The starting design was an antibody Fv modelled against peptidyl-tRNA hydrolase from Thermoplasma acidophilum. All structures and binding changes described here were computed, and none was measured.

Target: MVKKMVIAVRKDLDMGKGKIAAQVAHAAVTCAIRSMKINRDVFNEWYDEGQRKIVVKVNDLDEIMEIKRMADSMGIVNEIVQDRGYTQVEPGTITCIGLGPDEEEKLDKITGKYKLL

Starting design: VH: QVQLQQSGPRLVRPSQTLSLTCAISGDSITNSKYSWSWIRQSPSRGLEWLGRTNEPKYNLNYYAVSVKSRITVNPDTSRNQFTLQLNSVTPEDTALYYCARSNRGGKGGGAFAYWGQGTLVTVSS VL: QSALTQPASVSGSPGQSITISCTGTSSDIGGYNSVSWYQQHPDKAPKVLLYDVSKRPSGVSSRFSGSKSGNTASLTISGLQAEDQADYHCSSYAKDKSRVFGGGTKLTVL

Co-folded model of the target and the binder:
Amino acid sequence: MVKKMVIAVRKDLDMGKGKIAAQVAHAAVTCAIRSMKINRDVFNEWYDEGQRKIVVKVNDLDEIMEIKRMADSMGIVNEIVQDRGYTQVEPGTITCIGLGPDEEEKLDKITGKYKLL
Amino acid sequence: QVQLQQSGPRLVRPSQTLSLTCAISGDSITNSKYSWSWIRQSPSRGLEWLGRTNEPKYNLNYYAVSVKSRITVNPDTSRNQFTLQLNSVTPEDTALYYCARSNRGGKGGGAFAYWGQGTLVTVSS
Amino acid sequence: QSALTQPASVSGSPGQSITISCTGTSSDIGGYNSVSWYQQHPDKAPKVLLYDVSKRPSGVSSRFSGSKSGNTASLTISGLQAEDQADYHCSSYAKDKSRVFGGGTKLTVL
């Protein structure tokens, strides 16, 4: 089965490209580290297959929280990212959520309706 | 135009709880561009940020270390308002209390562009 | 005790330039590009002059400028005018998702 990681980014915060890239990277690292600990076989497969990552955009925090609820109900590793507030965005602001790595079919049920960033 | 209207008692006895309300008109407390803070001002300490609600719908709040053990900021999205509750007050909590709105990001940064009218609260026996 | 240190007072004559400093630590001014400056006249709420170190909101005179180096931010007022006589406050984000203010500076225009 194809494995991937999906990161969903809020578009209502007016983040610049560099900030978005940093937030996505944070989500990817945190999801990967957690998956290494609690979902090792899926992590190893994803890692060995080239670490495919998809970034989608969502409208607001409500959509982030719905994604989290669905991921939790399906047992998918997920991590919410809070910005540290160095630039542009107030400290503690939720900016994105990372999902996986996990099976593409499972992730598509949650994030397949959102457009690519 | 957004307006912040404060209400609450102006005299509180030591050891009691100070409670203030900030009612918002002209915008929604849930507007994702903004966060909502309580700030106080006294001659001895100047302006002092007390706390904010970042995500009112999800109870995501942050507080100053100096008051963290005694403070609660409570958003009420249905009434479009937020409250300050400061427990176990002492005379050192005597101050002019403000509520204020800041941008969460983008234009205006984290600056407080809109302030309530201020409420002078005296803590005295 | 304020978290950021400002001089208690500064003075200048009309037409001069003055600078007000605001010094913190690596945990606030040094770590965040979020310095804001406020002007406060007697019996009024503070009014924002600058945000994100040096940016001016619409309607604020270009006589107000800001900068930051290391842990110290500066507000410069050029072409000093009588109505600039007020209290000035700095603020920054700080660690643990907090925000801090300076103790304030009283500007007297002679």

Numbering runs sequentially along each chain rather than by an antibody scheme. Binder residues are tagged VH or VL, and untagged residues are the target's.

The Fv sat over the target loop from Asp83 to Ile94. VH Ser35, VH Arg52 and VH Asn54 converged on Glu90, CDR-H3 hydrogen-bonded to the loop's backbone, and VL covered Gly85, Tyr86, Pro91 and Gly92. To one side, CDR-H2 reached Arg10 and the helix bearing Leu61, Asp62 and Met65.

The first variant was VL K95D, at a CDR-L3 lysine with no lasting target contact. The predicted verdict was neutral for binding, and the starting design remained the current lead. The aspartate found no partner either, which probably explains why reversing the charge mattered so little.

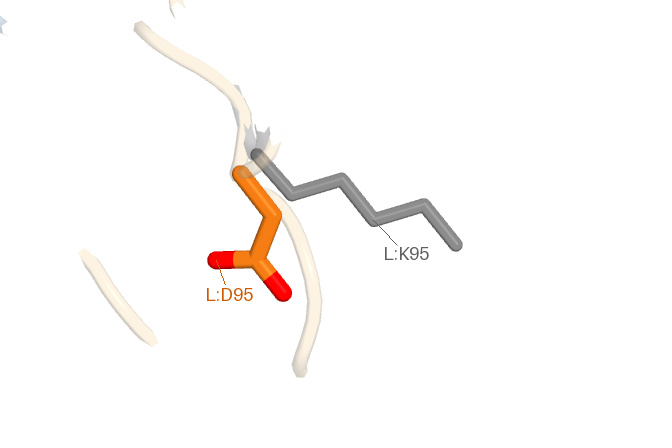
VL K95D, with the old side chain gray and the new one orange; target residues, blue in close-ups, are too distant to appear. Dashes in these pictures mark polar contacts in a single prediction; the description keeps to bonds found in a majority of the models.

VH K57R replaced a CDR-H2 lysine that formed a salt bridge with Asp62. Recognition was predicted to continue essentially unaltered, and the mutation was not kept. Arginine made the same bridge, suggesting that either cation suited this spot on the helix.

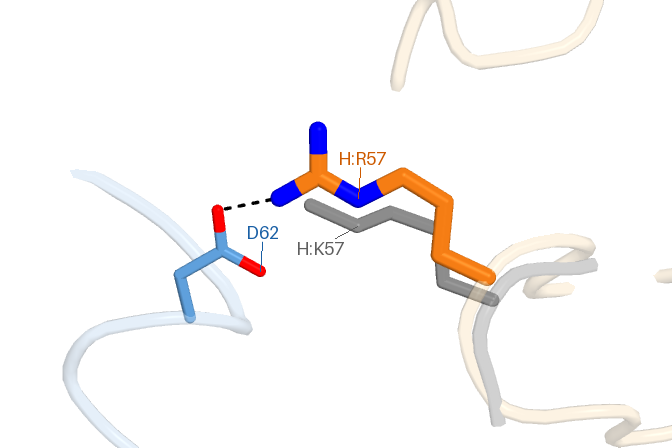
VH K57R beside target Asp62.

VH R52H/Y58A/S102N altered three contacts. VH Arg52 had paired with Glu90 and hydrogen-bonded to the Pro91 backbone, VH Tyr58 had rested on Leu61 and Met65 while bonding to Asp62, and VH Ser102 had grazed Glu90. The change hurt predicted binding badly and was dropped. No reliable pose emerged. Losing both a salt bridge and the helix packing was a plausible cause, though neither loss was isolated.

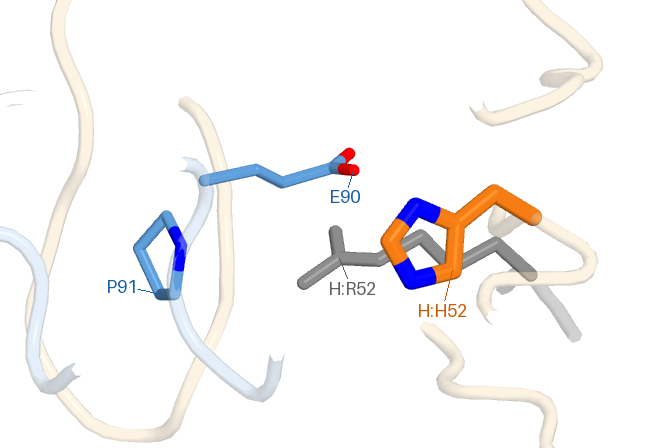
VH R52H with target Glu90 and Pro91.

Next came VH S35Y with VL G31F/K97W. The serine had hydrogen-bonded to Glu90, the glycine had brushed Tyr86, and the lysine had lain across Pro91 and Gly92. This variant was predicted to engage the target far less strongly than the current lead did. Its placement was uncertain, so contacts offered no explanation, but three new aromatic side chains may have crowded the interface.

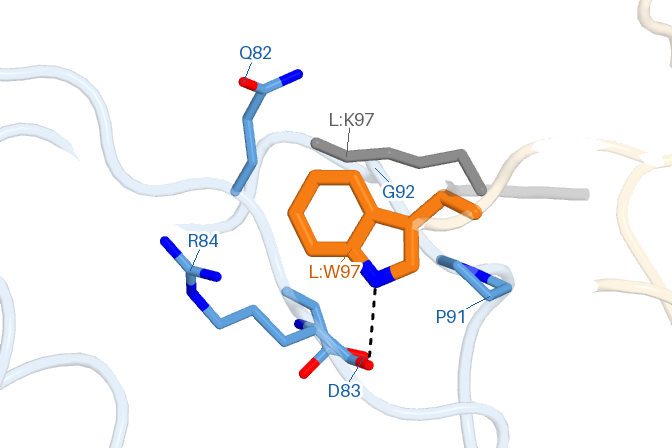
VL K97W near target Arg84, Pro91 and Gly92.

VH Y58R with VL Y32T/Y93L removed three tyrosines, which had covered, respectively, the helix, Gly85 and Tyr86, and Glu90 and Pro91. The combination seemed to diminish modelled affinity greatly and was discarded. The complex could not be modelled with confidence. Broad rings can shield shallow surfaces, and giving up three together probably cost too much packing.

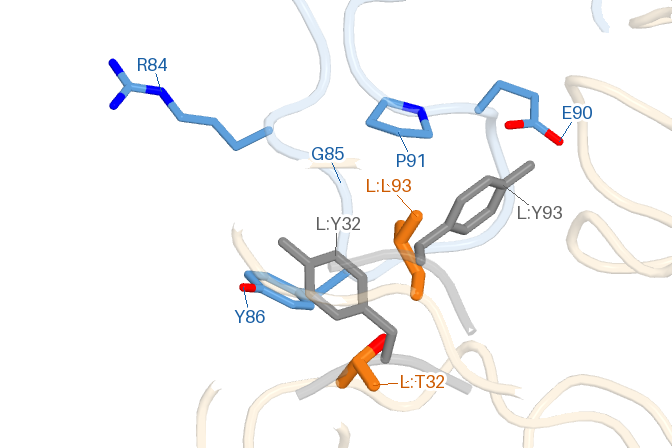
VL Y32T/Y93L with target Gly85, Tyr86, Glu90 and Pro91.

VH S102T added a methyl group to the CDR-H3 serine at the edge of Glu90. The computed verdict was neutral, so serine stayed. The threonine and VL Tyr93 both gained hydrogen bonds to Glu90, while VH Asn54 lost its own and VH Tyr62 lost one to Gly92. The exchanges apparently balanced out.

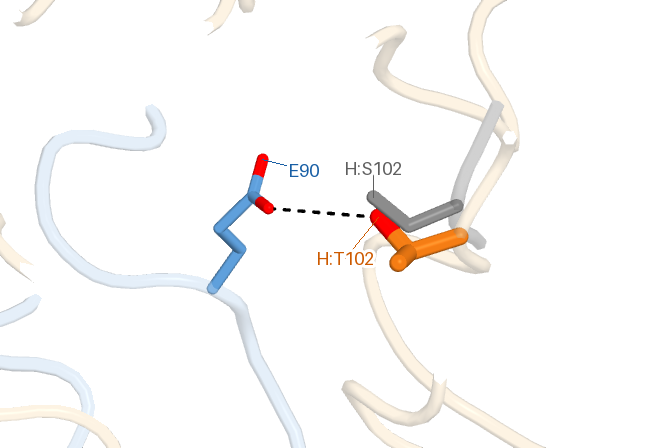
VH S102T beside target Glu90.

VH G109V put a side chain on a CDR-H3 glycine that had no persistent contact. With this mutation, recognition was predicted to improve greatly, and the variant became the current lead. The valine settled against Gln88, Val89 and Glu90. Nearby, VH Arg104 gained packing on Leu13 and a salt bridge to Glu90, and VH Gly106 made a backbone hydrogen bond with Leu13, although VH Asn54 released Glu90. In this background, valine probably filled a gap and steadied a glycine-rich loop.

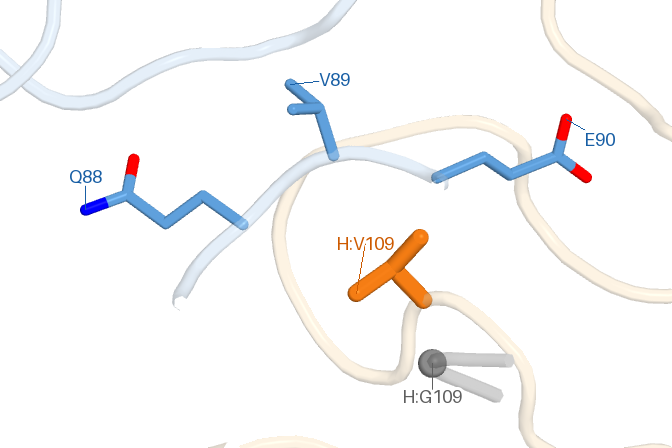
VH G109V with target Gln88, Val89 and Glu90.

VH V109L with VL Y93F/K97M enlarged that valine and changed the CDR-L3 residues lying over Glu90, Pro91 and Gly92. The change hurt computed binding severely and was not retained. Both VL replacements kept their predecessors' partners, but leucine lost Gln88, and CDR-H3 gave up its Leu13 contacts and its salt bridge to Glu90. Leucine's shape may have shifted the loop, though the VL mutations could have contributed.

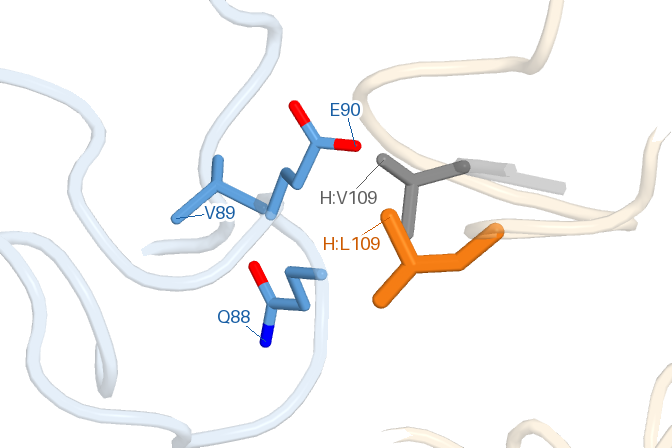
VH V109L with target Gln88, Val89 and Glu90.

VH R104N shortened an arginine that touched Leu13 and bridged to Glu90, yet sat near the like charge of Arg10. The variant was predicted to engage the target far more weakly than the current lead did. Asparagine kept only the backbone hydrogen bond to Glu90. The bond from VH Ser35 to Glu90 and a salt bridge from VH Lys33 to Asp14 also disappeared. A long cation here was apparently worth more than relief from repulsion.

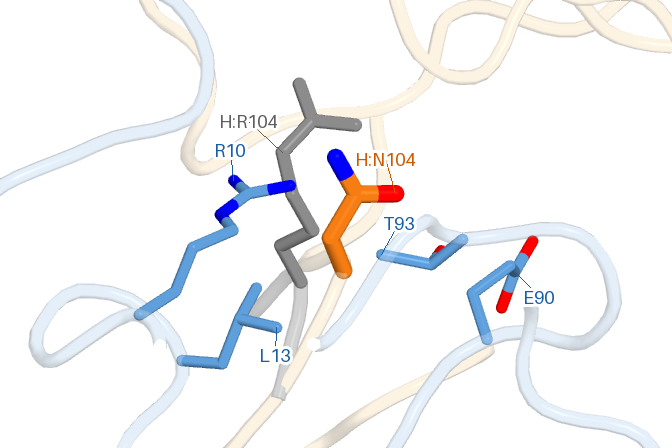
VH R104N among target Arg10, Leu13, Glu90 and Thr93.

VH K33G/V109G with VL K97L replaced the partner of Asp14, the valine on Gln88 through Glu90, and the lysine over Pro91 and Gly92. These mutations seemed to diminish predicted affinity sharply and were set aside. There was no trustworthy pose to inspect, but two glycines may have both removed contacts and loosened their loops.

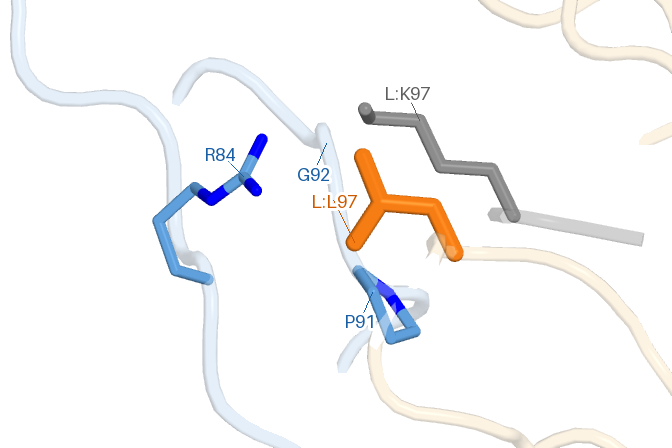
VL K97L near target Arg84, Pro91 and Gly92.

VH N59G/V109G with VL K97F changed the same valine and VL lysine, plus a CDR-H2 asparagine without a steady partner. The predicted verdict was destabilizing for binding, and the current lead stood. Phenylalanine covered Pro91 and Gly92 and reached Arg84, but VH Gly109 only skimmed Tyr86, and contacts with Leu13 and Asp14 were lost. Removing the valine was a likely, though unisolated, cause.

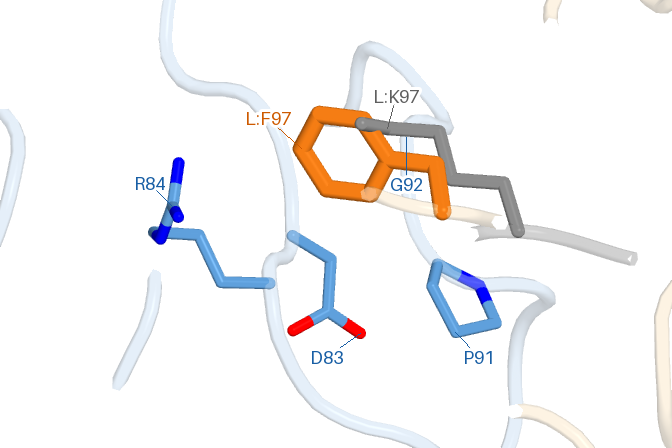
VL K97F near target Asp83, Arg84, Pro91 and Gly92.

VH K33H/R52I/G106L replaced salt-bridge partners of Asp14 and Glu90, along with a glycine whose backbone bonded to Leu13 and Gln88. Recognition was predicted to deteriorate steeply, and the variant was dropped. Histidine and isoleucine scarcely reached the acids, while leucine leaned on Gln88 and kept that backbone bond but lost Leu13. The added packing probably could not repay the missing charge pairs.

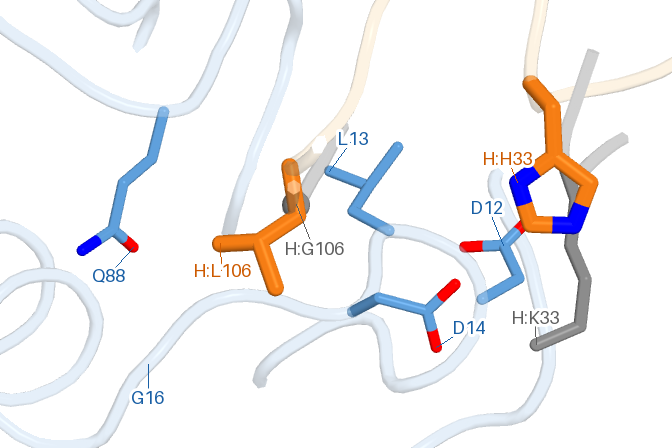
VH K33H/G106L with target Asp12, Leu13, Asp14 and Gln88.

VH R104K with VL Y93W/K97F exchanged the arginine on Leu13 and Glu90 and both CDR-L3 residues flanking Pro91. The change helped predicted binding slightly, and all three mutations entered the current lead. Lysine lacked the Glu90 salt bridge but kept the backbone bond and lay against Leu13 and Thr93, suggesting that this particular bridge was dispensable. Tryptophan covered Glu90 and Pro91, and phenylalanine spanned Arg84, Pro91 and Gly92. Aromatic faces often suit proline, though no single mutation could be credited.

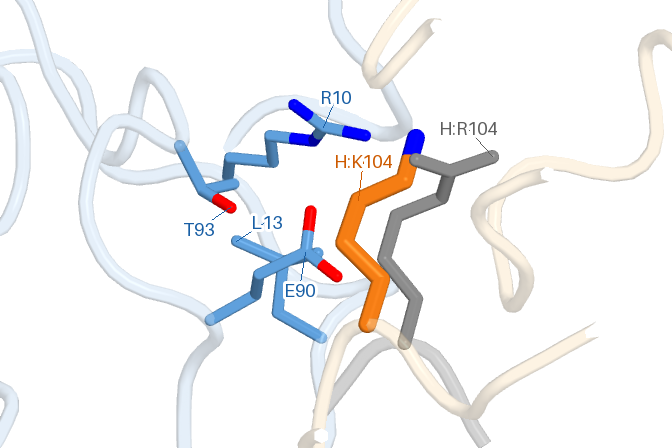
VH R104K among target Arg10, Leu13, Glu90 and Thr93.

VH T30S/V109G with VL W93F changed a threonine with no regular contact, the valine on Gln88 through Glu90, and the new tryptophan. The variant was predicted to engage the target about as strongly as the current lead did, and was not adopted. Glycine hardly met Gln88, while phenylalanine retained Glu90 and Pro91. New hydrogen bonds, including VH Ser102 to Glu90 and VL Asn33 to Tyr86, may have compensated. The valine's worth thus appeared to depend on its surroundings.

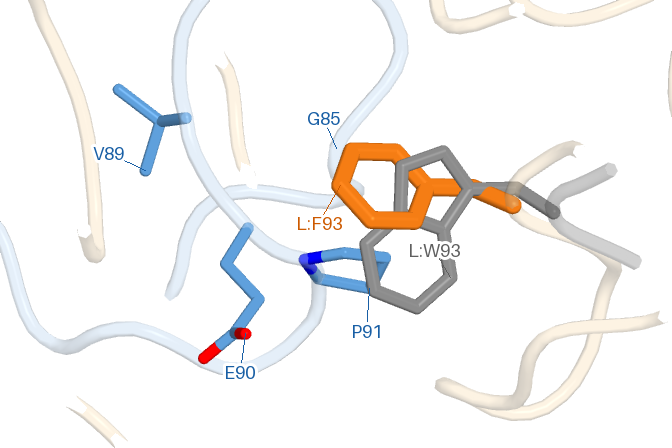
VL W93F with target Gly85, Val89, Glu90 and Pro91.

In VH N59S/G105V with VL S34A, only the glycine had been in contact, lightly, with Leu13, Gln88 and Val89. The set seemed to enhance computed affinity slightly and became the current lead. VH Val105 packed against Leu13, and VH Lys104 shifted its packing from Leu13 and Thr93 to Glu90. The other two replacements made no steady contact, so the new hydrophobic pairing was a plausible but unproven explanation.

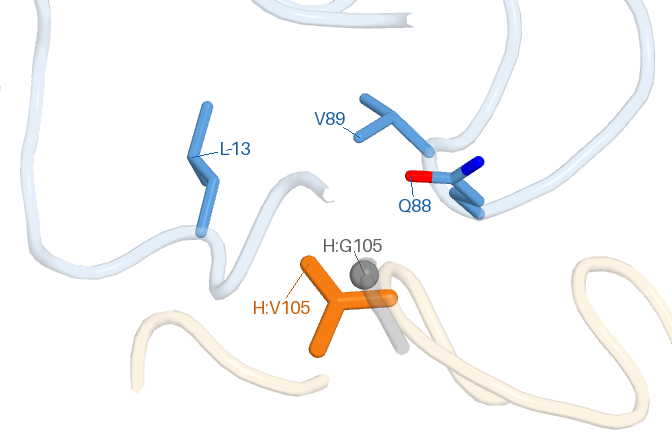
VH G105V with target Leu13, Gln88 and Val89.

VH S102K/V105W with VL Y32N altered the serine bordering Glu90, the valine on Leu13 and the tyrosine on Gly85. The change hurt modelled binding heavily and was rejected. Lysine bridged to Glu90, tryptophan spread over Asp12, Leu13 and Val89, and asparagine still met Gly85. However, VH Ser32, VH Lys33 and VH Asn54 lost polar links to Asp12, Asp14 and Glu90, respectively. The bulkier residues may have made their contacts at their neighbours' expense.

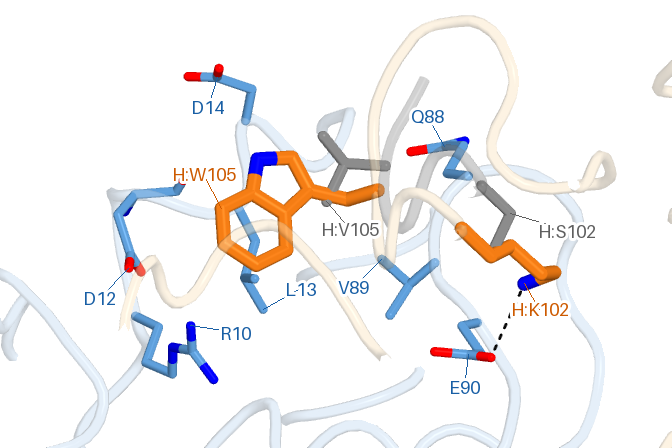
VH S102K/V105W with target Asp12, Leu13, Val89 and Glu90.

The best design overall carried VH N59S/R104K/G105V/G109V and VL S34A/Y93W/K97F. It was predicted to bind far better than the start, with a confidently modelled interface.

Final design: VH: QVQLQQSGPRLVRPSQTLSLTCAISGDSITNSKYSWSWIRQSPSRGLEWLGRTNEPKYSLNYYAVSVKSRITVNPDTSRNQFTLQLNSVTPEDTALYYCARSNKVGKGVGAFAYWGQGTLVTVSS VL: QSALTQPASVSGSPGQSITISCTGTSSDIGGYNAVSWYQQHPDKAPKVLLYDVSKRPSGVSSRFSGSKSGNTASLTISGLQAEDQADYHCSSWAKDFSRVFGGGTKLTVL

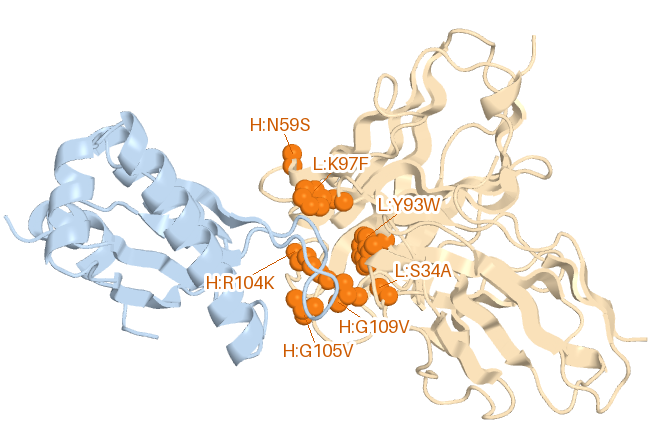
The whole final complex, with the target pale blue, the binder pale orange and the mutated side chains as orange spheres.

Taken together, the predictions favored a binder that surrounded Glu90 with polar partners, namely VH Ser35, VH Arg52 and VH Asn54. Outlying acids were met by cations: VH Lys33 at Asp14, and lysine or arginine at VH 57 for Asp62. VH 104 suited a long, positive side chain despite nearby Arg10. Compact hydrophobic residues suited CDR-H3, with valine at VH 109 giving the clearest single gain, although one later combination did as well without it, and valine at VH 105 covering Leu13. Aromatic rings were favored at VL 93 and VL 97 around Pro91, at VL 32 on Gly85 and at VH 58 on the helix, though that evidence came only from combined mutations.

The predictions argued against shortening VH 104 to asparagine, and against combinations that removed VH Arg52, stripped several tyrosines, or forced bulky side chains into the small positions beside Glu90.